The binder covered a largely hydrophobic patch of β-strands, bordered by polar helices and loops, on a TlpA family protein disulfide reductase from Hymenobacter. All structures and binding changes described here were computed, and none was confirmed by measurement.

The target sequence was: MVLQVLGSWCPNCMDETNFLAPWYEKNKGRGVEIIGLGYERTPDQTLASQKLLKMKQRMNVGYDLAVAGVASKDSASKSLPQLAGVLAFPTTIFLDKKGEVRKVHTGFSGPGTGKYYQQEIADFNKTIDMLLKE

The starting minibinder, of 75 residues, was: QNDKEKRHKVPKFMLRMLKKFVKINSPEAAKMINMILKYILKGGDIKKFIKKAEKKVKKSSKKIQKLFKEMKSEL

This is the structural model for those sequences.
Amino acid sequence: MVLQVLGSWCPNCMDETNFLAPWYEKNKGRGVEIIGLGYERTPDQTLASQKLLKMKQRMNVGYDLAVAGVASKDSASKSLPQLAGVLAFPTTIFLDKKGEVRKVHTGFSGPGTGKYYQQEIADFNKTIDMLLKE
Amino acid sequence: QNDKEKRHKVPKFMLRMLKKFVKINSPEAAKMINMILKYILKGGDIKKFIKKAEKKVKKSSKKIQKLFKEMKSEL
Repeated sequence: MVLQVLGSWCPNCMDETNFLAPWYEKNKGRGVEIIGLGYERTPDQTLASQKLLKMKQRMNVGYDLAVAGVASKDSASKSLPQLAGVLAFPTTIFLDKKGEVRKVHTGFSGPGTGKYYQQEIADFNKTIDMLLKE
Repeated sequence: QNDKEKRHKVPKFMLRMLKKFVKINSPEAAKMINMILKYILKGGDIKKFIKKAEKKVKKSSKKIQKLFKEMKSEL
């Protein structure tokens, strides 16, 4: 299981989603599950859900997305949001078939970074291949 | 071996409930999803999690209450 922690306001999350959406369509038959958990910059659930739905539609996301909470605003001074054991958006959590957390990946290097983007893709696939062998 | 001893295990029922709450995608479900995600990232005592979840579920819709009751019956 892969948990994508994102916000529709986050450019690196959009770069990750541009990778994950087509990747999921090609790989969903391998027994992999992806769930997107949205942390939006509004406490208004209706507005937050609309932002995630627009993103899902625009980017052809085939996996489920849900609002999970509110992202901290720029008061970086004291808040350690509990998802904020996640220091950056996006954060991608990899769980094995036994329910163990095997990897927590923070950030994402988009296509404009060239070789760093290729490394992101390679590392993601390597992690999935390892988890599916188990 | 140290990887398994340092890693917390997320109960399978909790992952099943996460999927069900994601499908609901309501304000009440979002609170439950956030609690589950905190447990996934930080671990903790499952009994304390259940007690805290029960308090939130009392204020929720009958649908959320029914799902939570089904989850508890798997323990």

The binder's first two helices laid L15, L18, V22, I33, L37, I40 and L41 against the patch, while its N-terminal segment ran past target residues G99 to R102. Each candidate carried mutations in the binder and was compared with the incumbent, the best design up to that point.

Carrying K6L+N25D+K38Q, the binder formed a stronger predicted interaction than the starting design. In the N-terminal loop, L6 settled against target V101 and V104, where lysine had found no steady partner. Between the first two helices, D25 exchanged contacts with target A66 and V67 for hydrogen bonds to Q45 and S49, donors well suited to a carboxylate. Q38 only grazed target Q82, and binder N2 paired with the backbone of target T106. No mutation could be credited alone, and all three passed into the new incumbent.

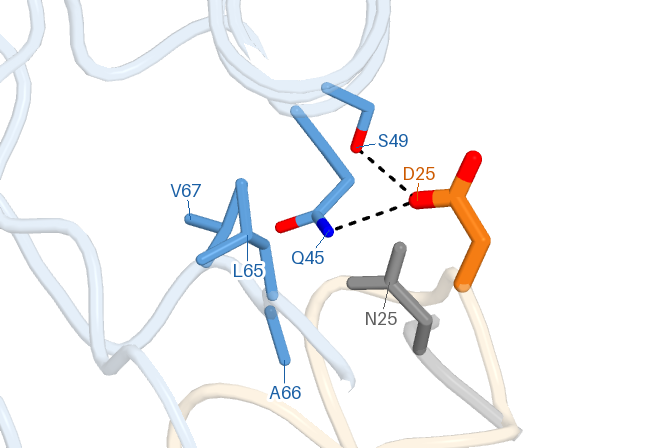
N25D is shown near target Q45, S49, A66 and V67, with the old side chain gray, the new one orange and the target's residues blue. Each close-up shows one of several predicted models, with close polar atoms joined by dashes; a bond that most other predictions lack is treated as absent in the text.

When Q1Y+N2I+I40Y was introduced, predicted binding declined sharply. Position 1 remained free, but I2 lost the hydrogen bonds to target T106, and neighboring D3 let go of target K103 and H105. In helix 2, Y40 lay against target L3, L95 and V101 instead of I93. The loosened strand, the bulkier ring or both may have been responsible.

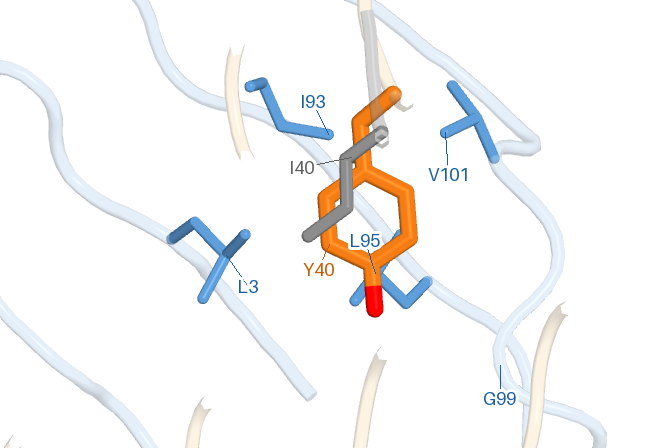
I40Y is shown among target L3, I93, L95 and V101.

Edited by L18M+D25L+Q38S, the binder was expected to bind less strongly. In helix 1, residue 18 moved from target L3 to target L37, while S38 reached nothing. Leucine at 25 could not hydrogen-bond to target Q45 and S49, a plausible source of the loss.

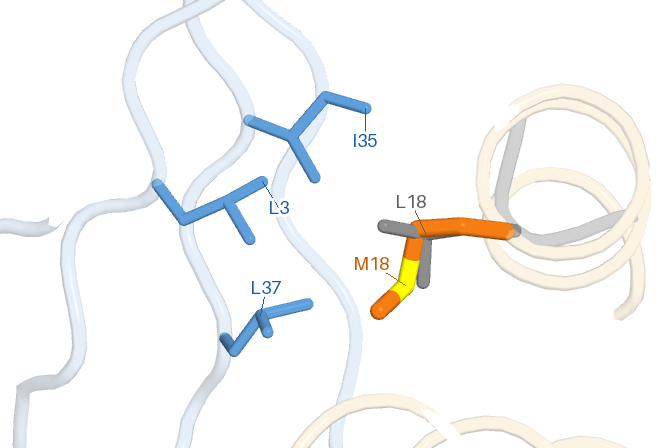
L18M is shown beside target L3, I35 and L37.

With K42N, the modelled interaction matched that of the incumbent. The shorter side chain in helix 2 left target Q82, while binder K31 picked up target K78 and S79, perhaps in compensation. Ties such as this were not carried forward.

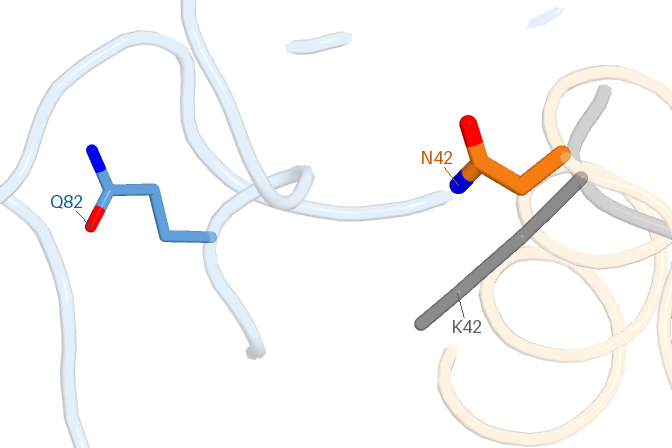
K42N is shown beside target Q82.

When L41I was introduced, predicted binding held steady. The β-branched isomer kept target L83 and I93 but lost V104, suggesting some latitude in how this hydrophobic site was filled.

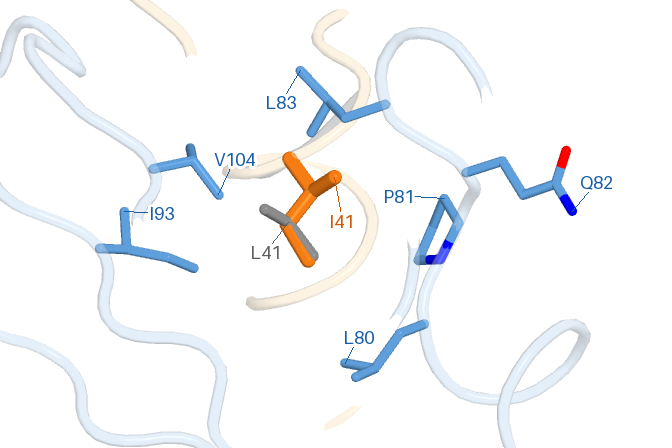
L41I is shown among target L83, I93 and V104.

The K9Y candidate was computed to bind about as strongly as the incumbent. Either loop residue rested against target E100, so a positive charge at 9 seemed dispensable, although a new salt bridge from binder R7 to E100 may have covered for it.

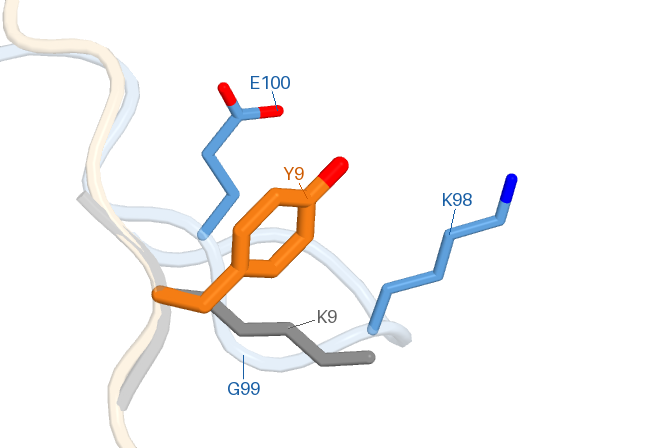
K9Y is shown near target K98, G99 and E100.

Carrying L6Q+D25S+A30W, the binder formed a far weaker predicted interaction. Q6 retained leucine's partners, but S25 lost the hydrogen bonds to target Q45 and S49. Tryptophan, replacing a small alanine in helix 2, now lay against those two residues as well as target V67 and L80. Farther along that helix, L41 and K42 lost target V104 and Q82, hinting that the large ring had disturbed its seating.

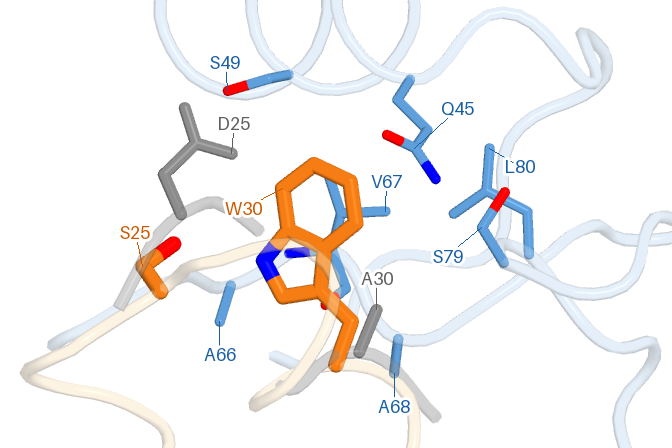
A30W and D25S are shown near target Q45, S49, V67 and L80.

When H8F+L37I+Q38L was introduced, modelled binding was essentially unchanged. F8 preserved histidine's packing and backbone hydrogen bond with target V101. In helix 2, I37 lost target V5 and Y39, whereas L38 gained L83 and A84, so the hydrophobic losses and gains may have cancelled.

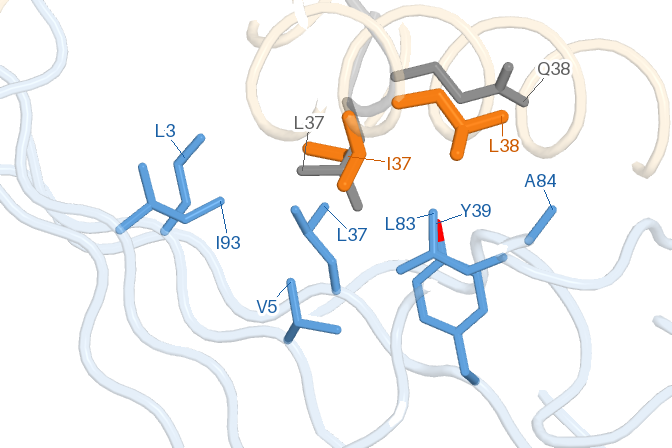
L37I and Q38L are shown among target V5, L37, Y39, L83 and A84.

Edited by D3S+V10L+I33Y, the binder was predicted to bind much less strongly. S3 still hydrogen-bonded to target H105 but lacked the charge for the salt bridge with K103. L10 behaved like valine, while Y33 added a hydrogen bond to the backbone of target V67, and binder A30 lost its contact there. The missing charge pair or crowding beneath helix 2 could have outweighed the new bonds.

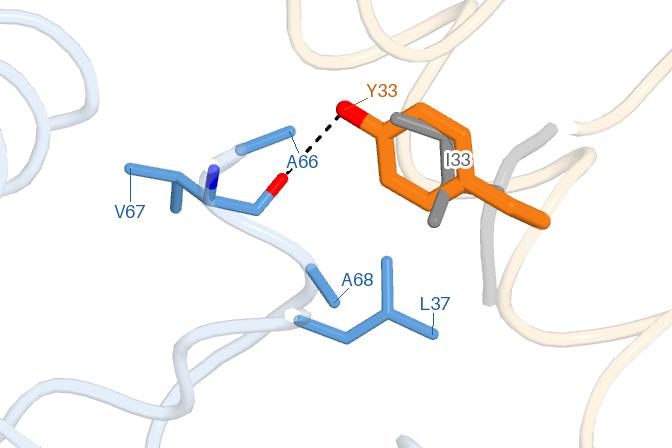
I33Y is shown beside target L37, V67 and A68.

With L6F, the computed interaction was on a par with the incumbent's. The ring touched target V104 but no longer V101, so extra hydrophobic bulk apparently offered no advantage.

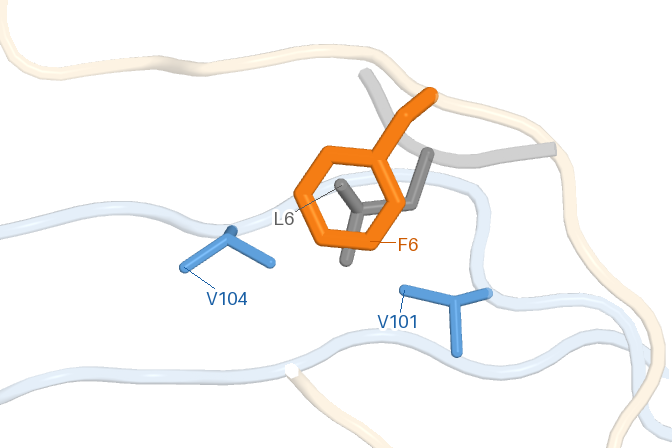
L6F is shown near target V101 and V104.

When H8K+V22F+Q38W was introduced, predicted binding stayed level. F22 in helix 1 spread beyond target A66 to I35, L37, D64 and L65, but K8 lost target V101 and W38 found no lasting partner. The binder shifted, gaining contacts along target K98 to E100 while giving up backbone bonds to T106, possibly an even exchange.

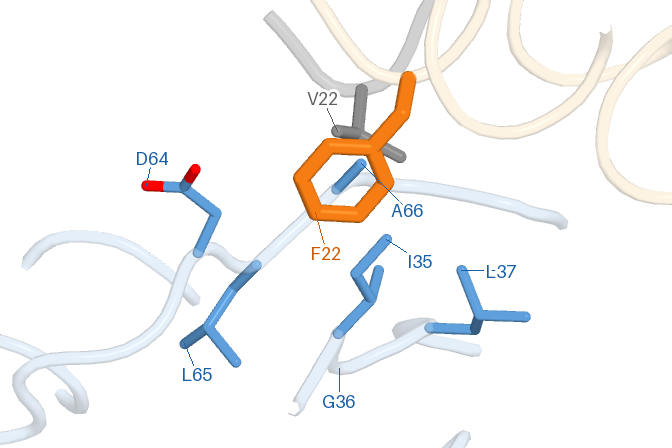
V22F is shown among target I35, L37, D64, L65 and A66.

The Q1L candidate was expected to bind about as strongly as the incumbent. Neither terminal residue held the target steadily, yet the binder again shifted, engaging target K98 to E100 and loosening at T106. The contacts did not explain the movement.

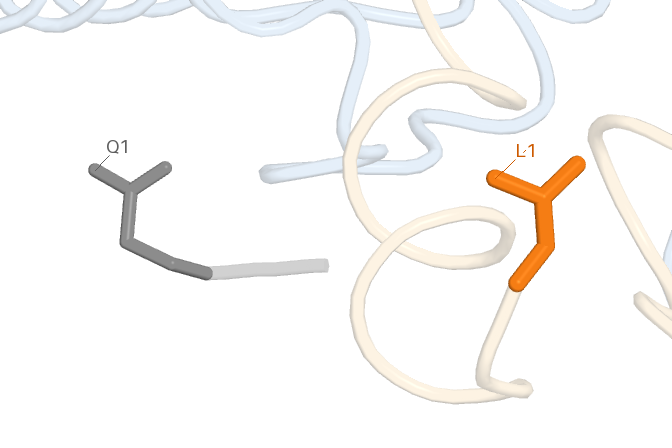
Q1L is shown with the old binder laid onto the new pose and no target residue close enough to draw.

Carrying S26T, the binder matched the incumbent in predicted strength. Both small hydroxyl residues merely brushed target Q45 from the loop before helix 2, presumably leaving the added methyl group little to do.

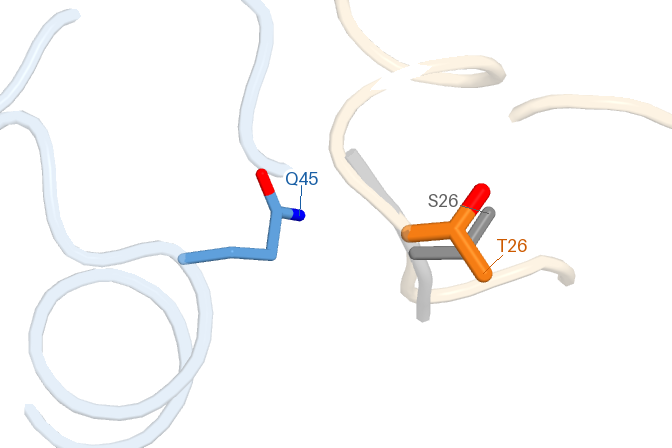
S26T is shown beside target Q45.

When E5Y was introduced, predicted binding improved. Glutamate in the N-terminal strand had only skimmed target R102, whereas tyrosine lay against K103, whose long aliphatic stem suits an aromatic ring. Binder L6 and R7 gained backbone hydrogen bonds to target R102 and V101, and R7 formed a salt bridge with E100, although L6 left target V104 and N2 lost a bond to T106. The tyrosine may therefore have helped seat the segment along the target's strand. This candidate became the incumbent.

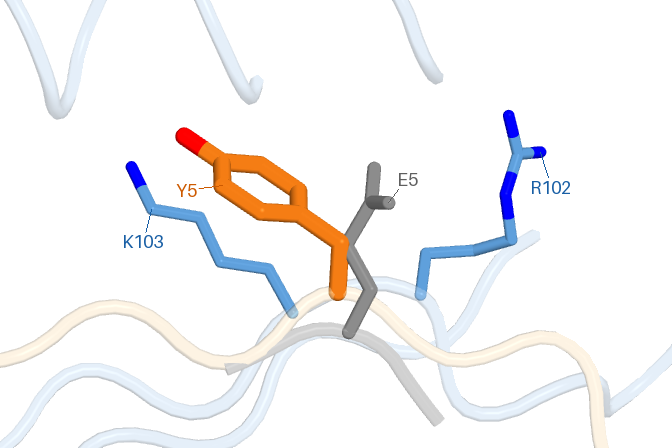
E5Y is shown beside target R102 and K103.

Edited by K42N, the new incumbent was computed to bind about as strongly as before. Lysine had only grazed target L83 and A84, so asparagine's lack of contact apparently cost little.

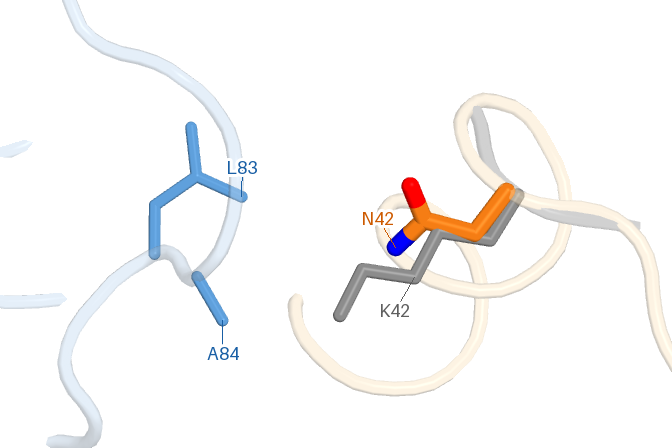
K42N is shown near target L83 and A84.

With M35L+K42N+S73A, the modelled interaction again equalled the incumbent's. N42 dropped the same marginal contacts, and position 35 in helix 2 and position 73 in helix 4 had no steady partner before or after.

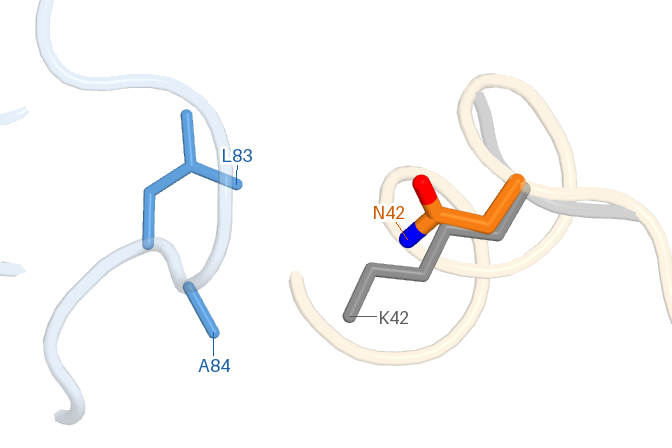
K42N, one of this candidate's mutations, is shown with target L83 and A84.

When I46V was introduced, predicted binding held steady. Neither side chain engaged the target from helix 3, which probably made the lost methyl group unimportant.

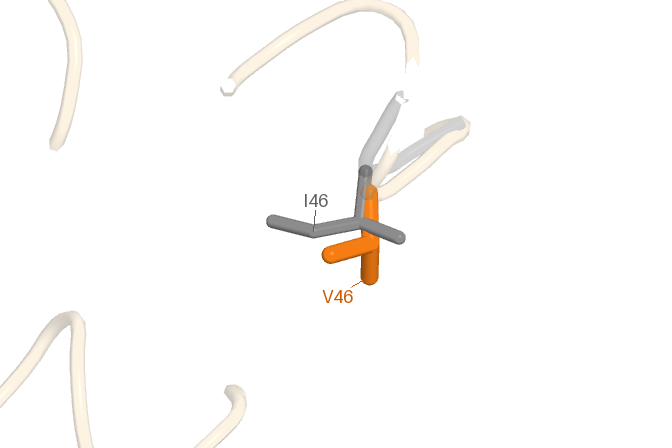
I46V is shown with no target residue near enough to draw.

The P27K+A30P+N34F candidate was expected to bind less strongly. In helix 2, K27 kept contact with target Q45 and P30 joined it there, while F34 traded a hydrogen bond to target Y39 for wider packing that took in Q82 and L83. Binder D25, though unchanged, lost its bonds to target Q45 and S49. The lost polar contacts, or strain from moving a proline deeper into the helix, could account for the decline.

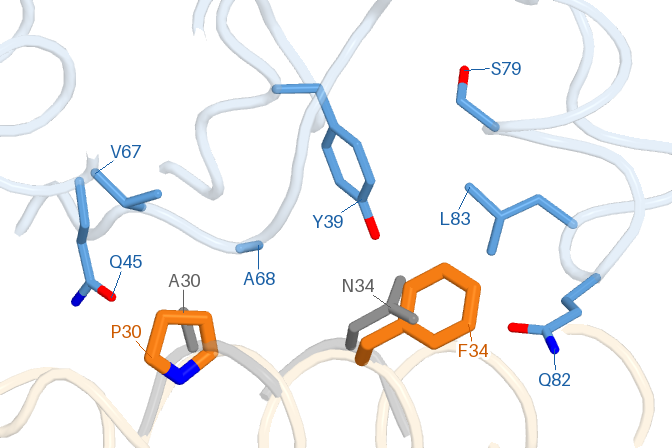
N34F and A30P are shown among target Y39, Q45, A68, Q82 and L83.

Carrying N34E, the binder formed a predicted interaction comparable to the incumbent's. Glutamate no longer packed against target Y39 but kept the hydrogen bond, suggesting that either polar group could serve.

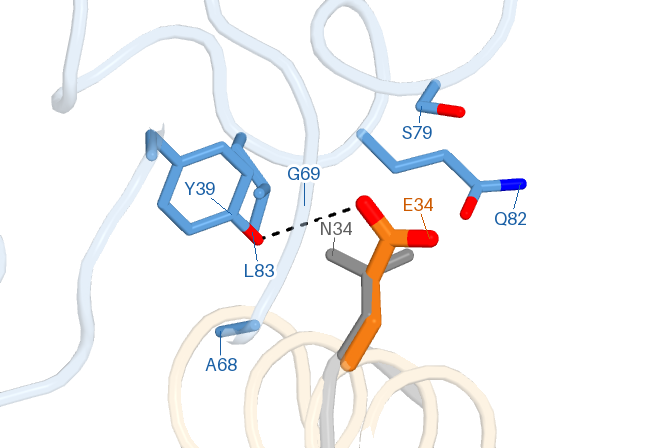
N34E is shown near target Y39, A68 and Q82.

The best design overall carried E5Y+K6L+N25D+K38Q and was predicted to bind better than the start, through a confidently modelled interface. Its sequence was: QNDKYLRHKVPKFMLRMLKKFVKIDSPEAAKMINMILQYILKGGDIKKFIKKAEKKVKKSSKKIQKLFKEMKSEL

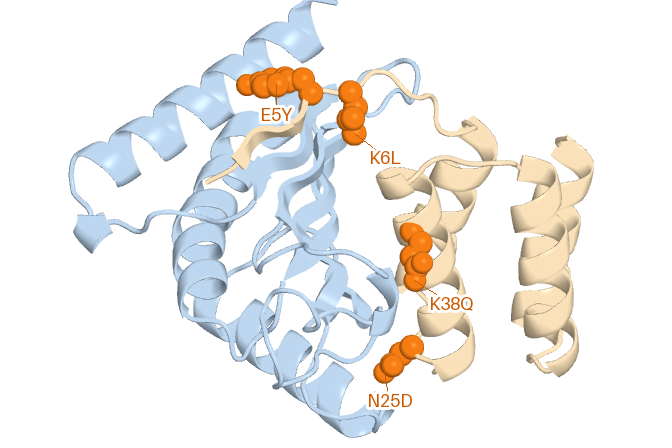
The final complex is shown with the target pale blue, the binder pale orange and the side chains that differ from the start as orange spheres.

The predictions favored a binder whose N-terminal segment paired backbone to backbone along target G99 to T106, with aspartate at 3 facing target K103 and H105, tyrosine at 5 against K103, and leucine or phenylalanine at 6. Of these, only the tyrosine's benefit was isolated. Over the hydrophobic strands, they favored retaining aliphatic side chains at binder positions 15, 18, 33, 37, 40 and 41, with a small alanine at 30 and room for valine or phenylalanine at 22. At the rim, they favored aspartate at 25 for target Q45 and S49, and a hydrogen-bonding residue at 34 for target Y39.

Every candidate that lost the D25 hydrogen bonds had weaker predicted binding, and the largest declines came in candidates with a large aromatic residue at 30, 33 or 40, two of which also lost the D3 salt bridge. Those changes always arrived with others, so the case for avoiding each remained an inference. Binder positions 9, 26, 35, 42, 46 and 73 tolerated the substitutions tried but offered no predicted gain.